# A helical minibinder against a NifU N-terminal domain protein

The target was a NIF system FeS cluster assembly NifU N-terminal domain-containing protein from unclassified Phycisphaerae, possibly a single domain of it. Its site combined a hydrophobic helical surface with strands and loops bearing several acidic side chains.

Target sequence: MAAENERIAQELQESIFKGFSHSLRNEILNSRNIGRIDGPDSYVSVTGICGDTIEMFLNVTDGRISELRFMTDGCGFTIACASYVTRMAVGRTVEGALLIRPENVDKYFGGLPEEHKHCAKLSVMTLEAVIENYRGKSKRSS

Starting 92-residue minibinder: EREERKRVLDEAIEAELEELASLYDELPRLFARRDNRFIRQLLRFIDIRIYQLIELFYRLKHEGWSPEQYAAFLRKLDRWIRFLERIIRILR

Here is the predicted structure of the unmutated complex.
Amino acid sequence: MAAENERIAQELQESIFKGFSHSLRNEILNSRNIGRIDGPDSYVSVTGICGDTIEMFLNVTDGRISELRFMTDGCGFTIACASYVTRMAVGRTVEGALLIRPENVDKYFGGLPEEHKHCAKLSVMTLEAVIENYRGKSKRSS
Amino acid sequence: EREERKRVLDEAIEAELEELASLYDELPRLFARRDNRFIRQLLRFIDIRIYQLIELFYRLKHEGWSPEQYAAFLRKLDRWIRFLERIIRILR
Repeated sequence: MAAENERIAQELQESIFKGFSHSLRNEILNSRNIGRIDGPDSYVSVTGICGDTIEMFLNVTDGRISELRFMTDGCGFTIACASYVTRMAVGRTVEGALLIRPENVDKYFGGLPEEHKHCAKLSVMTLEAVIENYRGKSKRSS
Repeated sequence: EREERKRVLDEAIEAELEELASLYDELPRLFARRDNRFIRQLLRFIDIRIYQLIELFYRLKHEGWSPEQYAAFLRKLDRWIRFLERIIRILR
């Protein structure tokens, strides 16, 4: 049973994750910041050219991102990219979070397959949009 | 005409969601006897992804999807159905 379960686990791993970097596999299986925030300080929904949608929910405290969550209908690559981007953004100032680039995401995962590089771009673009929406609301209140 | 196209696409998506749910309902039995960390992580990943997919579908549908967005979502559902079929085949 233990040996059989290990054999099945290896077969599943090969079927699903063959050719994936360790960081990509780990982020897919241990994704963070998935979910919604009720009444967030800022919310956006961005649909990429591929048809994937990422929603982001942002709370800001003292100029810093205190909570950032996402929902997506994208594949495991999109999940990993959004998980990494949101992990890097939480705790930063809203200005500092804008320094996160698609190239940083791509490099972290050891180079995404060309057909999935758009997942990094979409994740960063959605982060930028949710921050810009937040900043637009702040300017209107003044 | 435009409303009728959206109704037809809605029905197609509901049928695909029903097929996905049927496959998903098999997973508890297949995973229950698998004492392995990776297999448990995979089930948790599938659970979360199915929840997200369904939640996002109904939220975005309420907000008014274009026919192109509906078509893209159908392709995502088909990929998920094929994925679950592959997982089930290996677990059996």

All structures and changes in binding were predicted by computation, and none was confirmed by measurement. Below, mutated residues belong to the binder, and the partners they touched belong to the target.

## 1. R34K, R44Q, Y51M, F73Q

Binder Arg34 hydrogen-bonded to target Asn5, Tyr51 and Phe73 grazed Met71 and Asp73 respectively, and Arg44 had no steady partner. Predicted affinity was essentially unchanged, and the starting design was kept. Lys34 lay against Ile8 and Gln73 bonded to the Gly51 backbone, perhaps offsetting packing lost elsewhere.

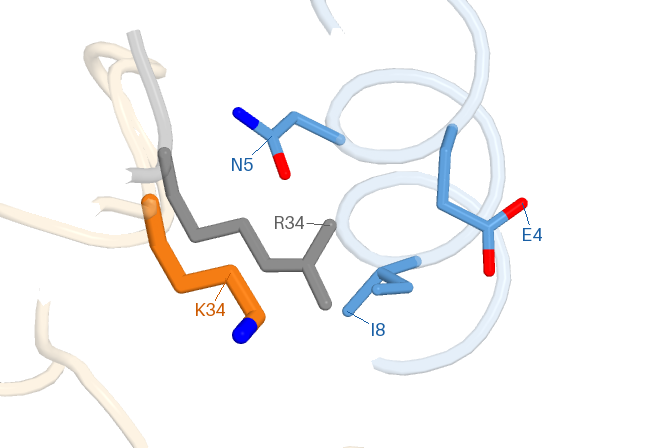
R34K near target Glu4, Asn5 and Ile8, with the old side chain gray, the new one orange and target residues blue. Each close-up shows one of several predicted models, with close polar atoms joined by dashes; only those that persist from model to model count as bonds in the text.

## 2. F45Y, E55D, D78E

Binder Phe45 rested on target Ile28, Glu55 paired with Arg36 and touched Met71, and Asp78 made no lasting contact. This variant was predicted to bind better and became the running best. Tyr45 and Asp55 kept those partners, although Asp55 lay near the like-charged target Glu55. New packing of binder Tyr51 on Met71 and binder Leu60 on target Glu55 may explain the gain.

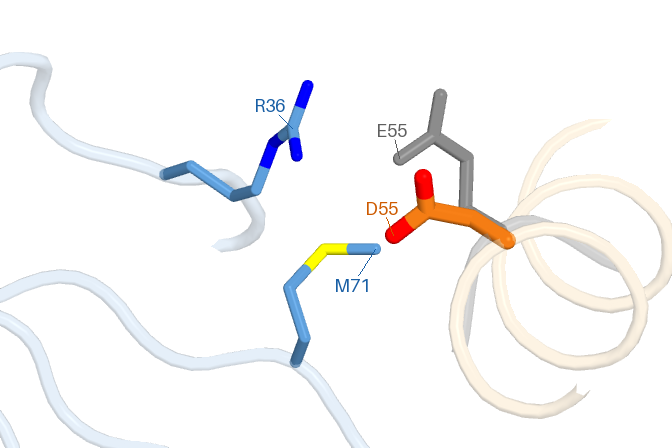
E55D near target Arg36 and Met71.

## 3. R34M, D35E, F38H, L60S

Phe38, on the binder's second helix, nestled among target Ala9, Leu12, Gln13, Phe17 and Leu29. Arg34 engaged Glu4, Asn5 and Ile8, Asp35 brushed Asn5, and Leu60 touched Glu55. Predicted affinity fell sharply. His38 made only glancing contact, Met34 lacked the Glu4 salt bridge, and Ser60 disengaged. Polar histidine probably suited the hydrophobic patch poorly.

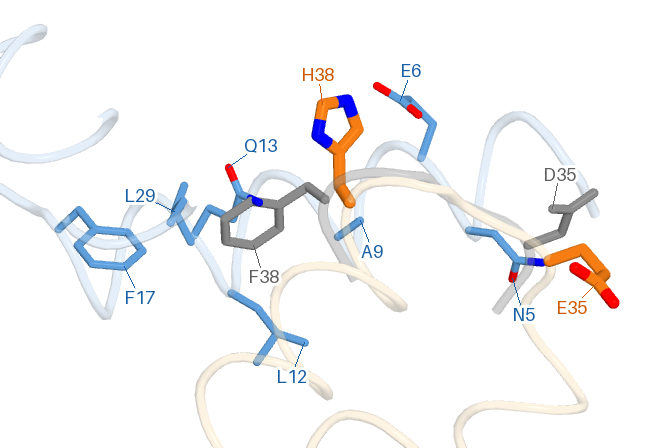
F38H and D35E with target Asn5, Ala9, Leu12, Gln13, Phe17 and Leu29.

## 4. R34N, Q41W, Y51T

Binder Arg34 formed a salt bridge with target Glu4, Gln41 hydrogen-bonded to Asn30, and Tyr51 leaned on Met71. The variant was inferior by the score. Trp41 reached Ile28 and Leu29, but apparently could not repay the loss of those three interactions.

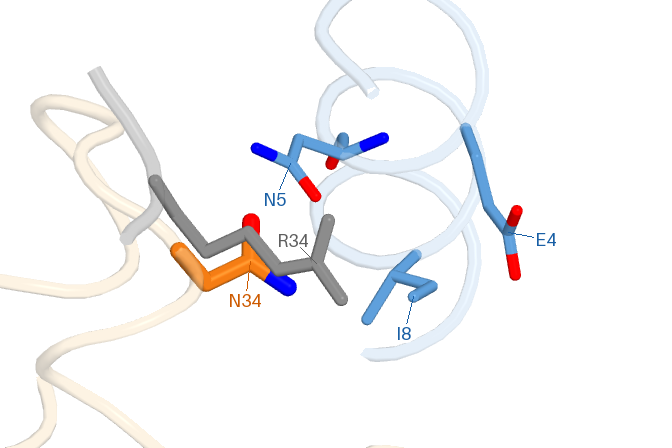
R34N beside target Glu4, Asn5 and Ile8.

## 5. R34Y, L43A, E63R, A72S

Binder Arg34 contacted target Glu4, Asn5 and Ile8, Ala72 skimmed Gly51, and Leu43 and Glu63 had no steady partners. Predicted affinity rose, making this the running best. Tyr34 kept the packing on Asn5 and Ile8, while Arg63 lay against Tyr43, hydrogen-bonded to it and paired with target Glu55. Reversing a loop charge beside this acidic surface plausibly helped, though it was never tested alone.

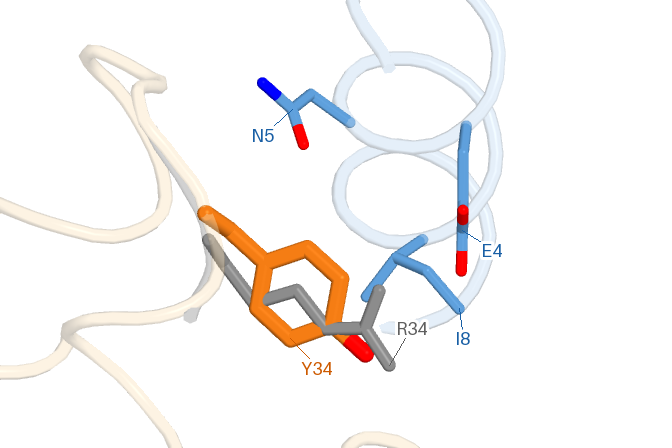
R34Y beside target Glu4, Asn5 and Ile8.

## 6. L42M, R49F, Q52N, L56I

Binder Arg49 hydrogen-bonded to the backbone of target Thr72 and Gly74. Leu42 touched Leu12 and Ile16, Gln52 met Ile34 and Met71, and Leu56 covered Glu55 and Met71 through Asp73. The combination was predicted to be very harmful. Met42 kept its partners, but Asn52 and Ile56 left Met71. Phe49 retained only packing on Ile79, and the lost arginine hydrogen bonds probably contributed.

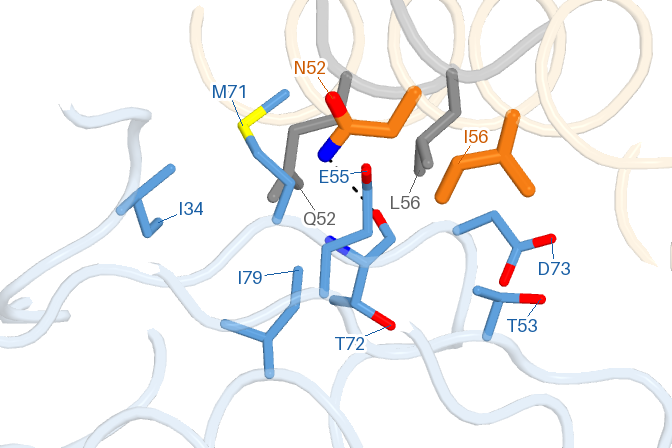
L56I and Q52N with target Ile34, Thr53, Glu55, Met71, Thr72 and Asp73.

## 7. F38I, L42F, L53Y, R86W

Binder Phe38 and Leu42 shared the hydrophobic patch, Leu53 touched target Asp73, and Arg86 hydrogen-bonded to Ser15. The variant was predicted to bind worse. Ile38 held only Ala9 and Gln13, although Phe42 spread onto Phe17 and Leu29. Tyr53 gained a backbone hydrogen bond, and Trp86 traded its bond for packing. A ring one turn along the helix may be an imperfect substitute for Phe38.

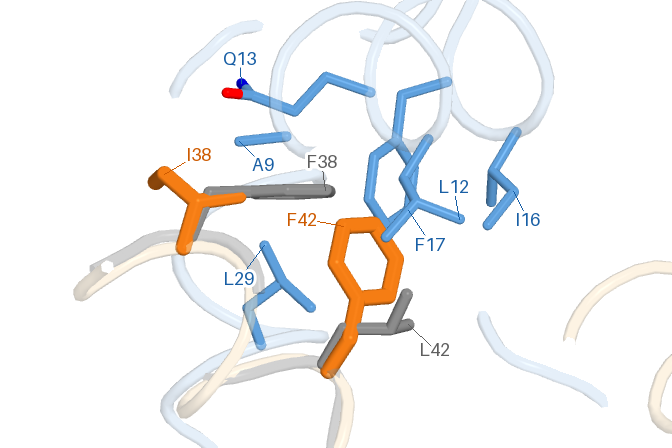
L42F and F38I with target Ala9, Leu12, Gln13, Ile16, Phe17 and Leu29.

## 8. F38V, D55Y, R59N, S72N

Binder Phe38 filled the patch, Asp55 and Arg59 paired with target Arg36 and Glu55 respectively, and Ser72 grazed Gly51. Predicted affinity fell. Val38 no longer reached Leu12, Phe17 or Leu29, and neutral Tyr55 and Asn59 gave up both salt bridges. Either loss could have been responsible.

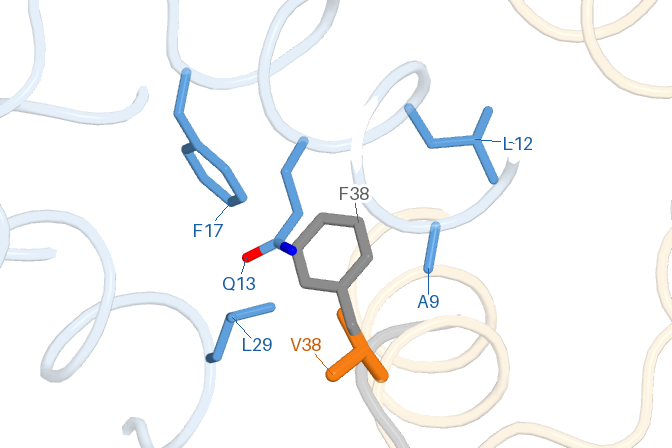
F38V with target Ala9, Leu12, Gln13, Phe17 and Leu29.

## 9. Q52L, L56F, L60G

Binder Gln52 lay on target Ile34 and Met71, while Leu56 and Leu60 both touched Glu55. These mutations were predicted to be harmless, but were not carried forward. Leu52 kept the same partners, Phe56 added Thr53, and Gly60 lost contact. Position 60 therefore seemed dispensable, at least with a large residue at 56.

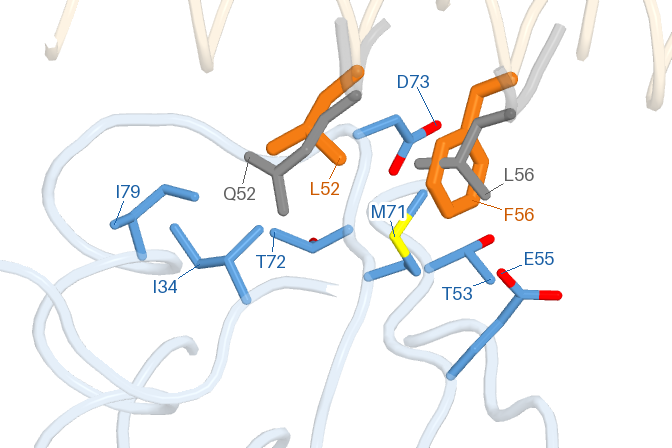
L56F and Q52L with target Ile34, Thr53, Glu55, Met71, Thr72 and Asp73.

## 10. I48W, Q52F, L56S, I90N

Binder Ile48 and Gln52 met target Ile34, Leu56 spanned Glu55 and Met71 through Asp73, and Ile90 touched Glu11 and Leu12. By the score, this variant was far inferior. The new rings preserved existing contacts, but Ser56 retained only Asp73 and Asn90 only Leu12. Replacing hydrophobic side chains with small polar ones was the likely cost.

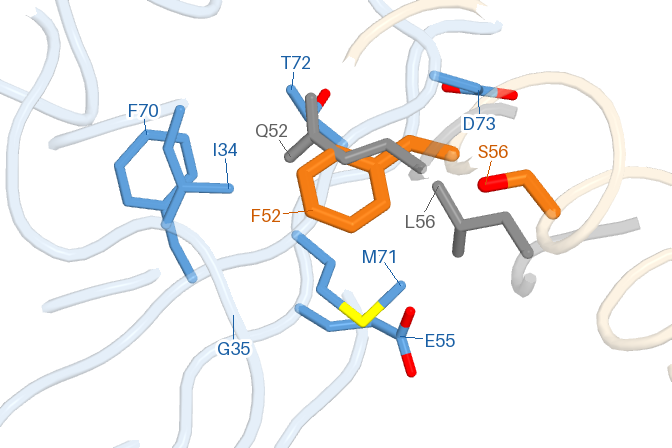
Q52F and L56S with target Ile34, Glu55, Met71, Thr72 and Asp73.

## 11. D35Y, I39Q, R59Q, F73Y

The backbone of binder Asp35 bonded to target Asn5, Ile39 covered Ala9 and Leu12, Arg59 paired with Glu55, and Phe73 touched Asp73. Predicted affinity fell steeply. Tyr35 preserved the backbone bond, but Gln39 lost Ala9, Gln59 lost the salt bridge, and Tyr73 scarcely reached Asp73. Packing and charge losses probably compounded.

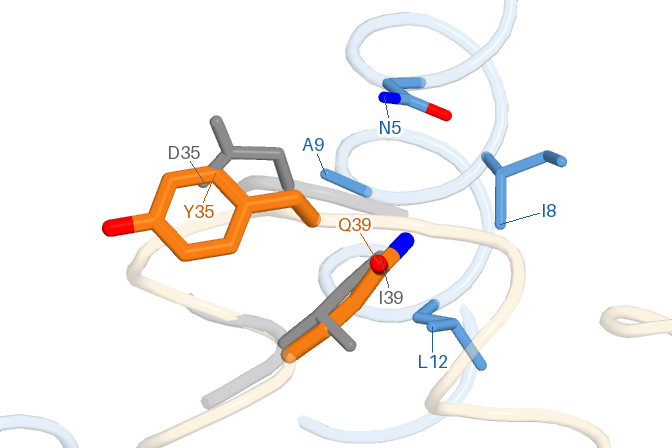
I39Q and D35Y with target Asn5, Ile8, Ala9 and Leu12.

## 12. I48V, L56N, R59Q

Binder Ile48 touched target Ile34, while Leu56 and Arg59 converged on Glu55. Together the mutations were predicted to be harmful. Val48 kept its partner, but Asn56 held only Asp73 and Gln59 merely brushed Arg36, suggesting that coverage around target Glu55 mattered.

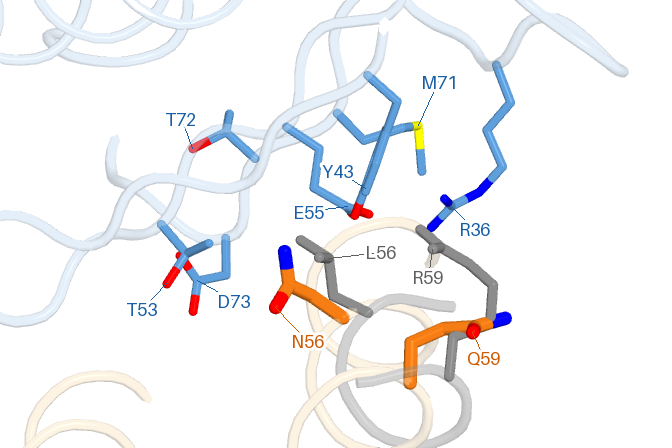
L56N and R59Q with target Arg36, Glu55, Met71, Thr72 and Asp73.

## 13. Y34V, D35N, L42A, F83L

Binder Tyr34 and Asp35 contacted target Asn5, while Leu42 and Phe83 pressed on Ile16 from separate helices. This variant was predicted to bind much worse. Val34 maintained its packing, but Asn35 lost the backbone bond, and Ala42 and Leu83 hardly reached the target. The smaller side chains probably left the patch underfilled.

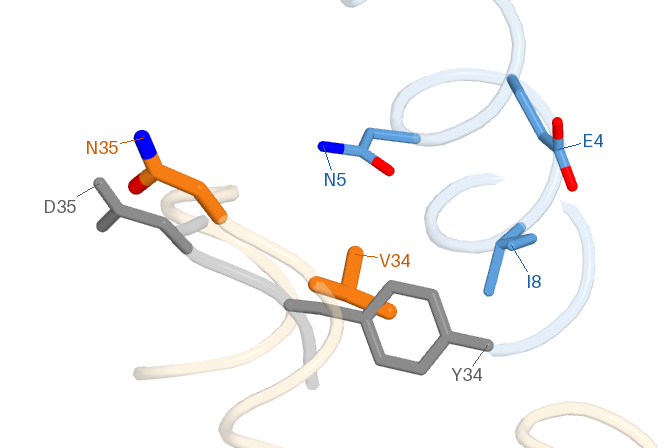
Y34V and D35N beside target Glu4, Asn5 and Ile8.

## 14. F38Y, Q52H, L60M, K76E

Lys76, on the binder's third helix, formed salt bridges with target Asp52 and Asp73 and bonded to the Gly51 backbone. Phe38 occupied the patch, Gln52 touched Ile34 and Met71, and Leu60 met Glu55. A large fall in predicted affinity followed. His52 kept its partners, but Met60 disengaged, Tyr38 held only Ala9 and Gln13, and Glu76 lost its polar bonds. A carboxylate facing aspartates and a hydroxyl in a nonpolar patch were both plausible liabilities.

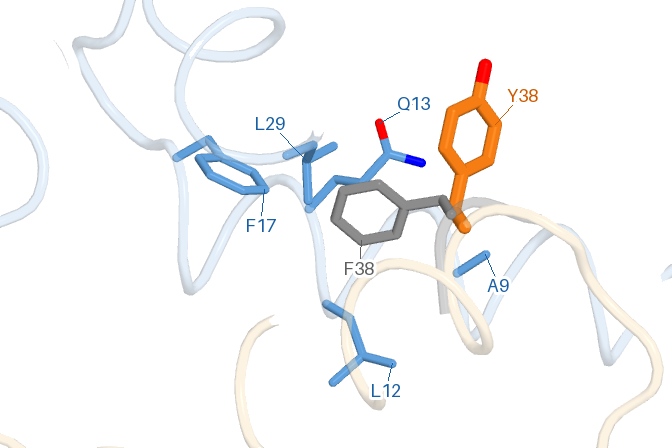
F38Y with target Ala9, Leu12, Gln13, Phe17 and Leu29.

## 15. Y34F, F38L, R49L, Q52G

Binder Tyr34 lay on target Asn5 and Ile8, Phe38 filled the patch, Arg49 bonded to Thr72 and Gly74, and Gln52 touched Ile34 and Met71. The result was inferior by the score. Phe34 kept its contacts, but Leu38 missed Leu12 and Phe17, and Gly52 offered little surface. Leu49 touched Cys75 and Ile79, probably a poor exchange for hydrogen bonds.

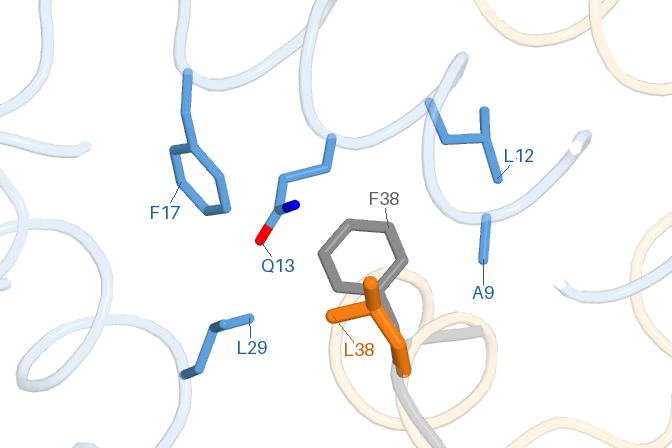
F38L with target Ala9, Leu12, Gln13, Phe17 and Leu29.

## 16. Y34F, F38L, I90E

Binder Tyr34 touched target Asn5 and Ile8, while Phe38 and Ile90 shared Leu12. Predicted affinity fell. Leu38 shifted toward Gln10 and away from Leu12, Phe17 and Leu29, and Glu90 lost Glu11. Binder Ile39 and Ile87 also left Leu12, suggesting a wider loosening of the hydrophobic cluster.

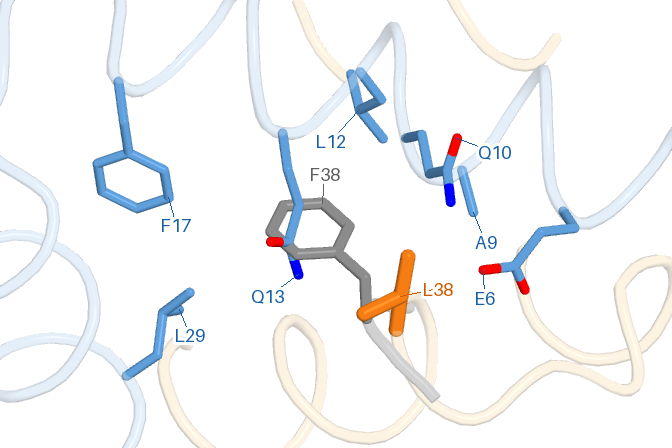
F38L with target Ala9, Gln10, Leu12, Gln13, Phe17 and Leu29.

## 17. L27A, D35P, Q41K

Binder Leu27 had no steady partner, the Asp35 backbone bonded to target Asn5, and Gln41 contacted Leu29 and Asn30. Predicted affinity stayed about level, and the running best stood. Pro35 and Lys41 reproduced the old contacts, which likely explained the tolerance, although binder Arg63 lost its salt bridge.

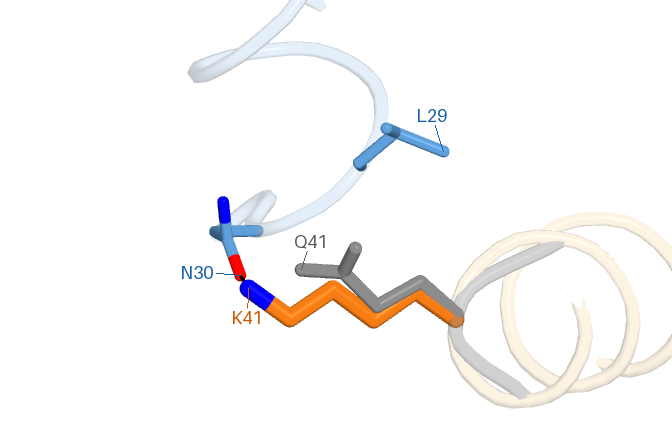
Q41K beside target Leu29 and Asn30.

## The final design and the target's preferences

Variant 5 was the overall best and was predicted to bind far better than the start. It carried F45Y, E55D and D78E together with R34Y, L43A, E63R and A72S.

Final sequence: EREERKRVLDEAIEAELEELASLYDELPRLFARYDNRFIRQLARYIDIRIYQLIDLFYRLKHRGWSPEQYASFLRKLERWIRFLERIIRILR

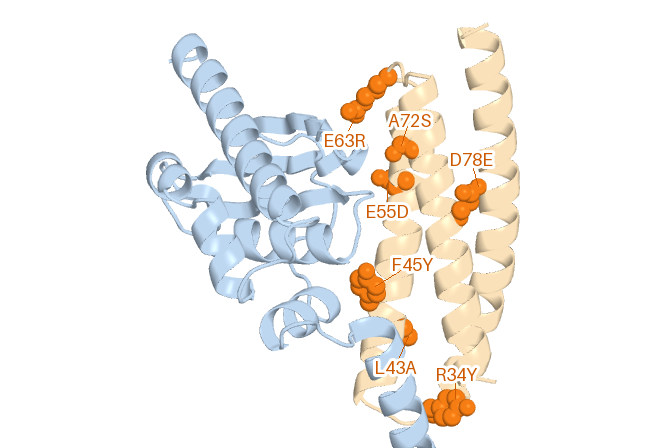
The final complex, with the target pale blue, the binder pale orange and side chains differing from the start as orange spheres.

Because mutations always came in groups, preferences at single positions remain inferences. Against the target patch around Leu12, Ile16 and Phe17, the predictions favored binder Phe38, supported by hydrophobic Ile39, Leu42, Phe83, Ile87 and Ile90. Every variant that replaced Phe38 was inferior by the score.

Across the strands and loops, they favored leucine or phenylalanine at binder position 56, surrounded by basic residues: Arg49 for the target backbone, Arg59 and Arg63 for target Glu55, and Lys76 for target Asp52 and Asp73. Binder Arg63 also engaged target Tyr43, and binder Asp55 complemented target Arg36.

Binder positions 34, 35, 41, 52 and 60 accepted some substitutions. The predictions disfavored variants that shrank the central hydrophobic side chains, made them polar, or removed the positive charges at binder positions 49, 59 and 76.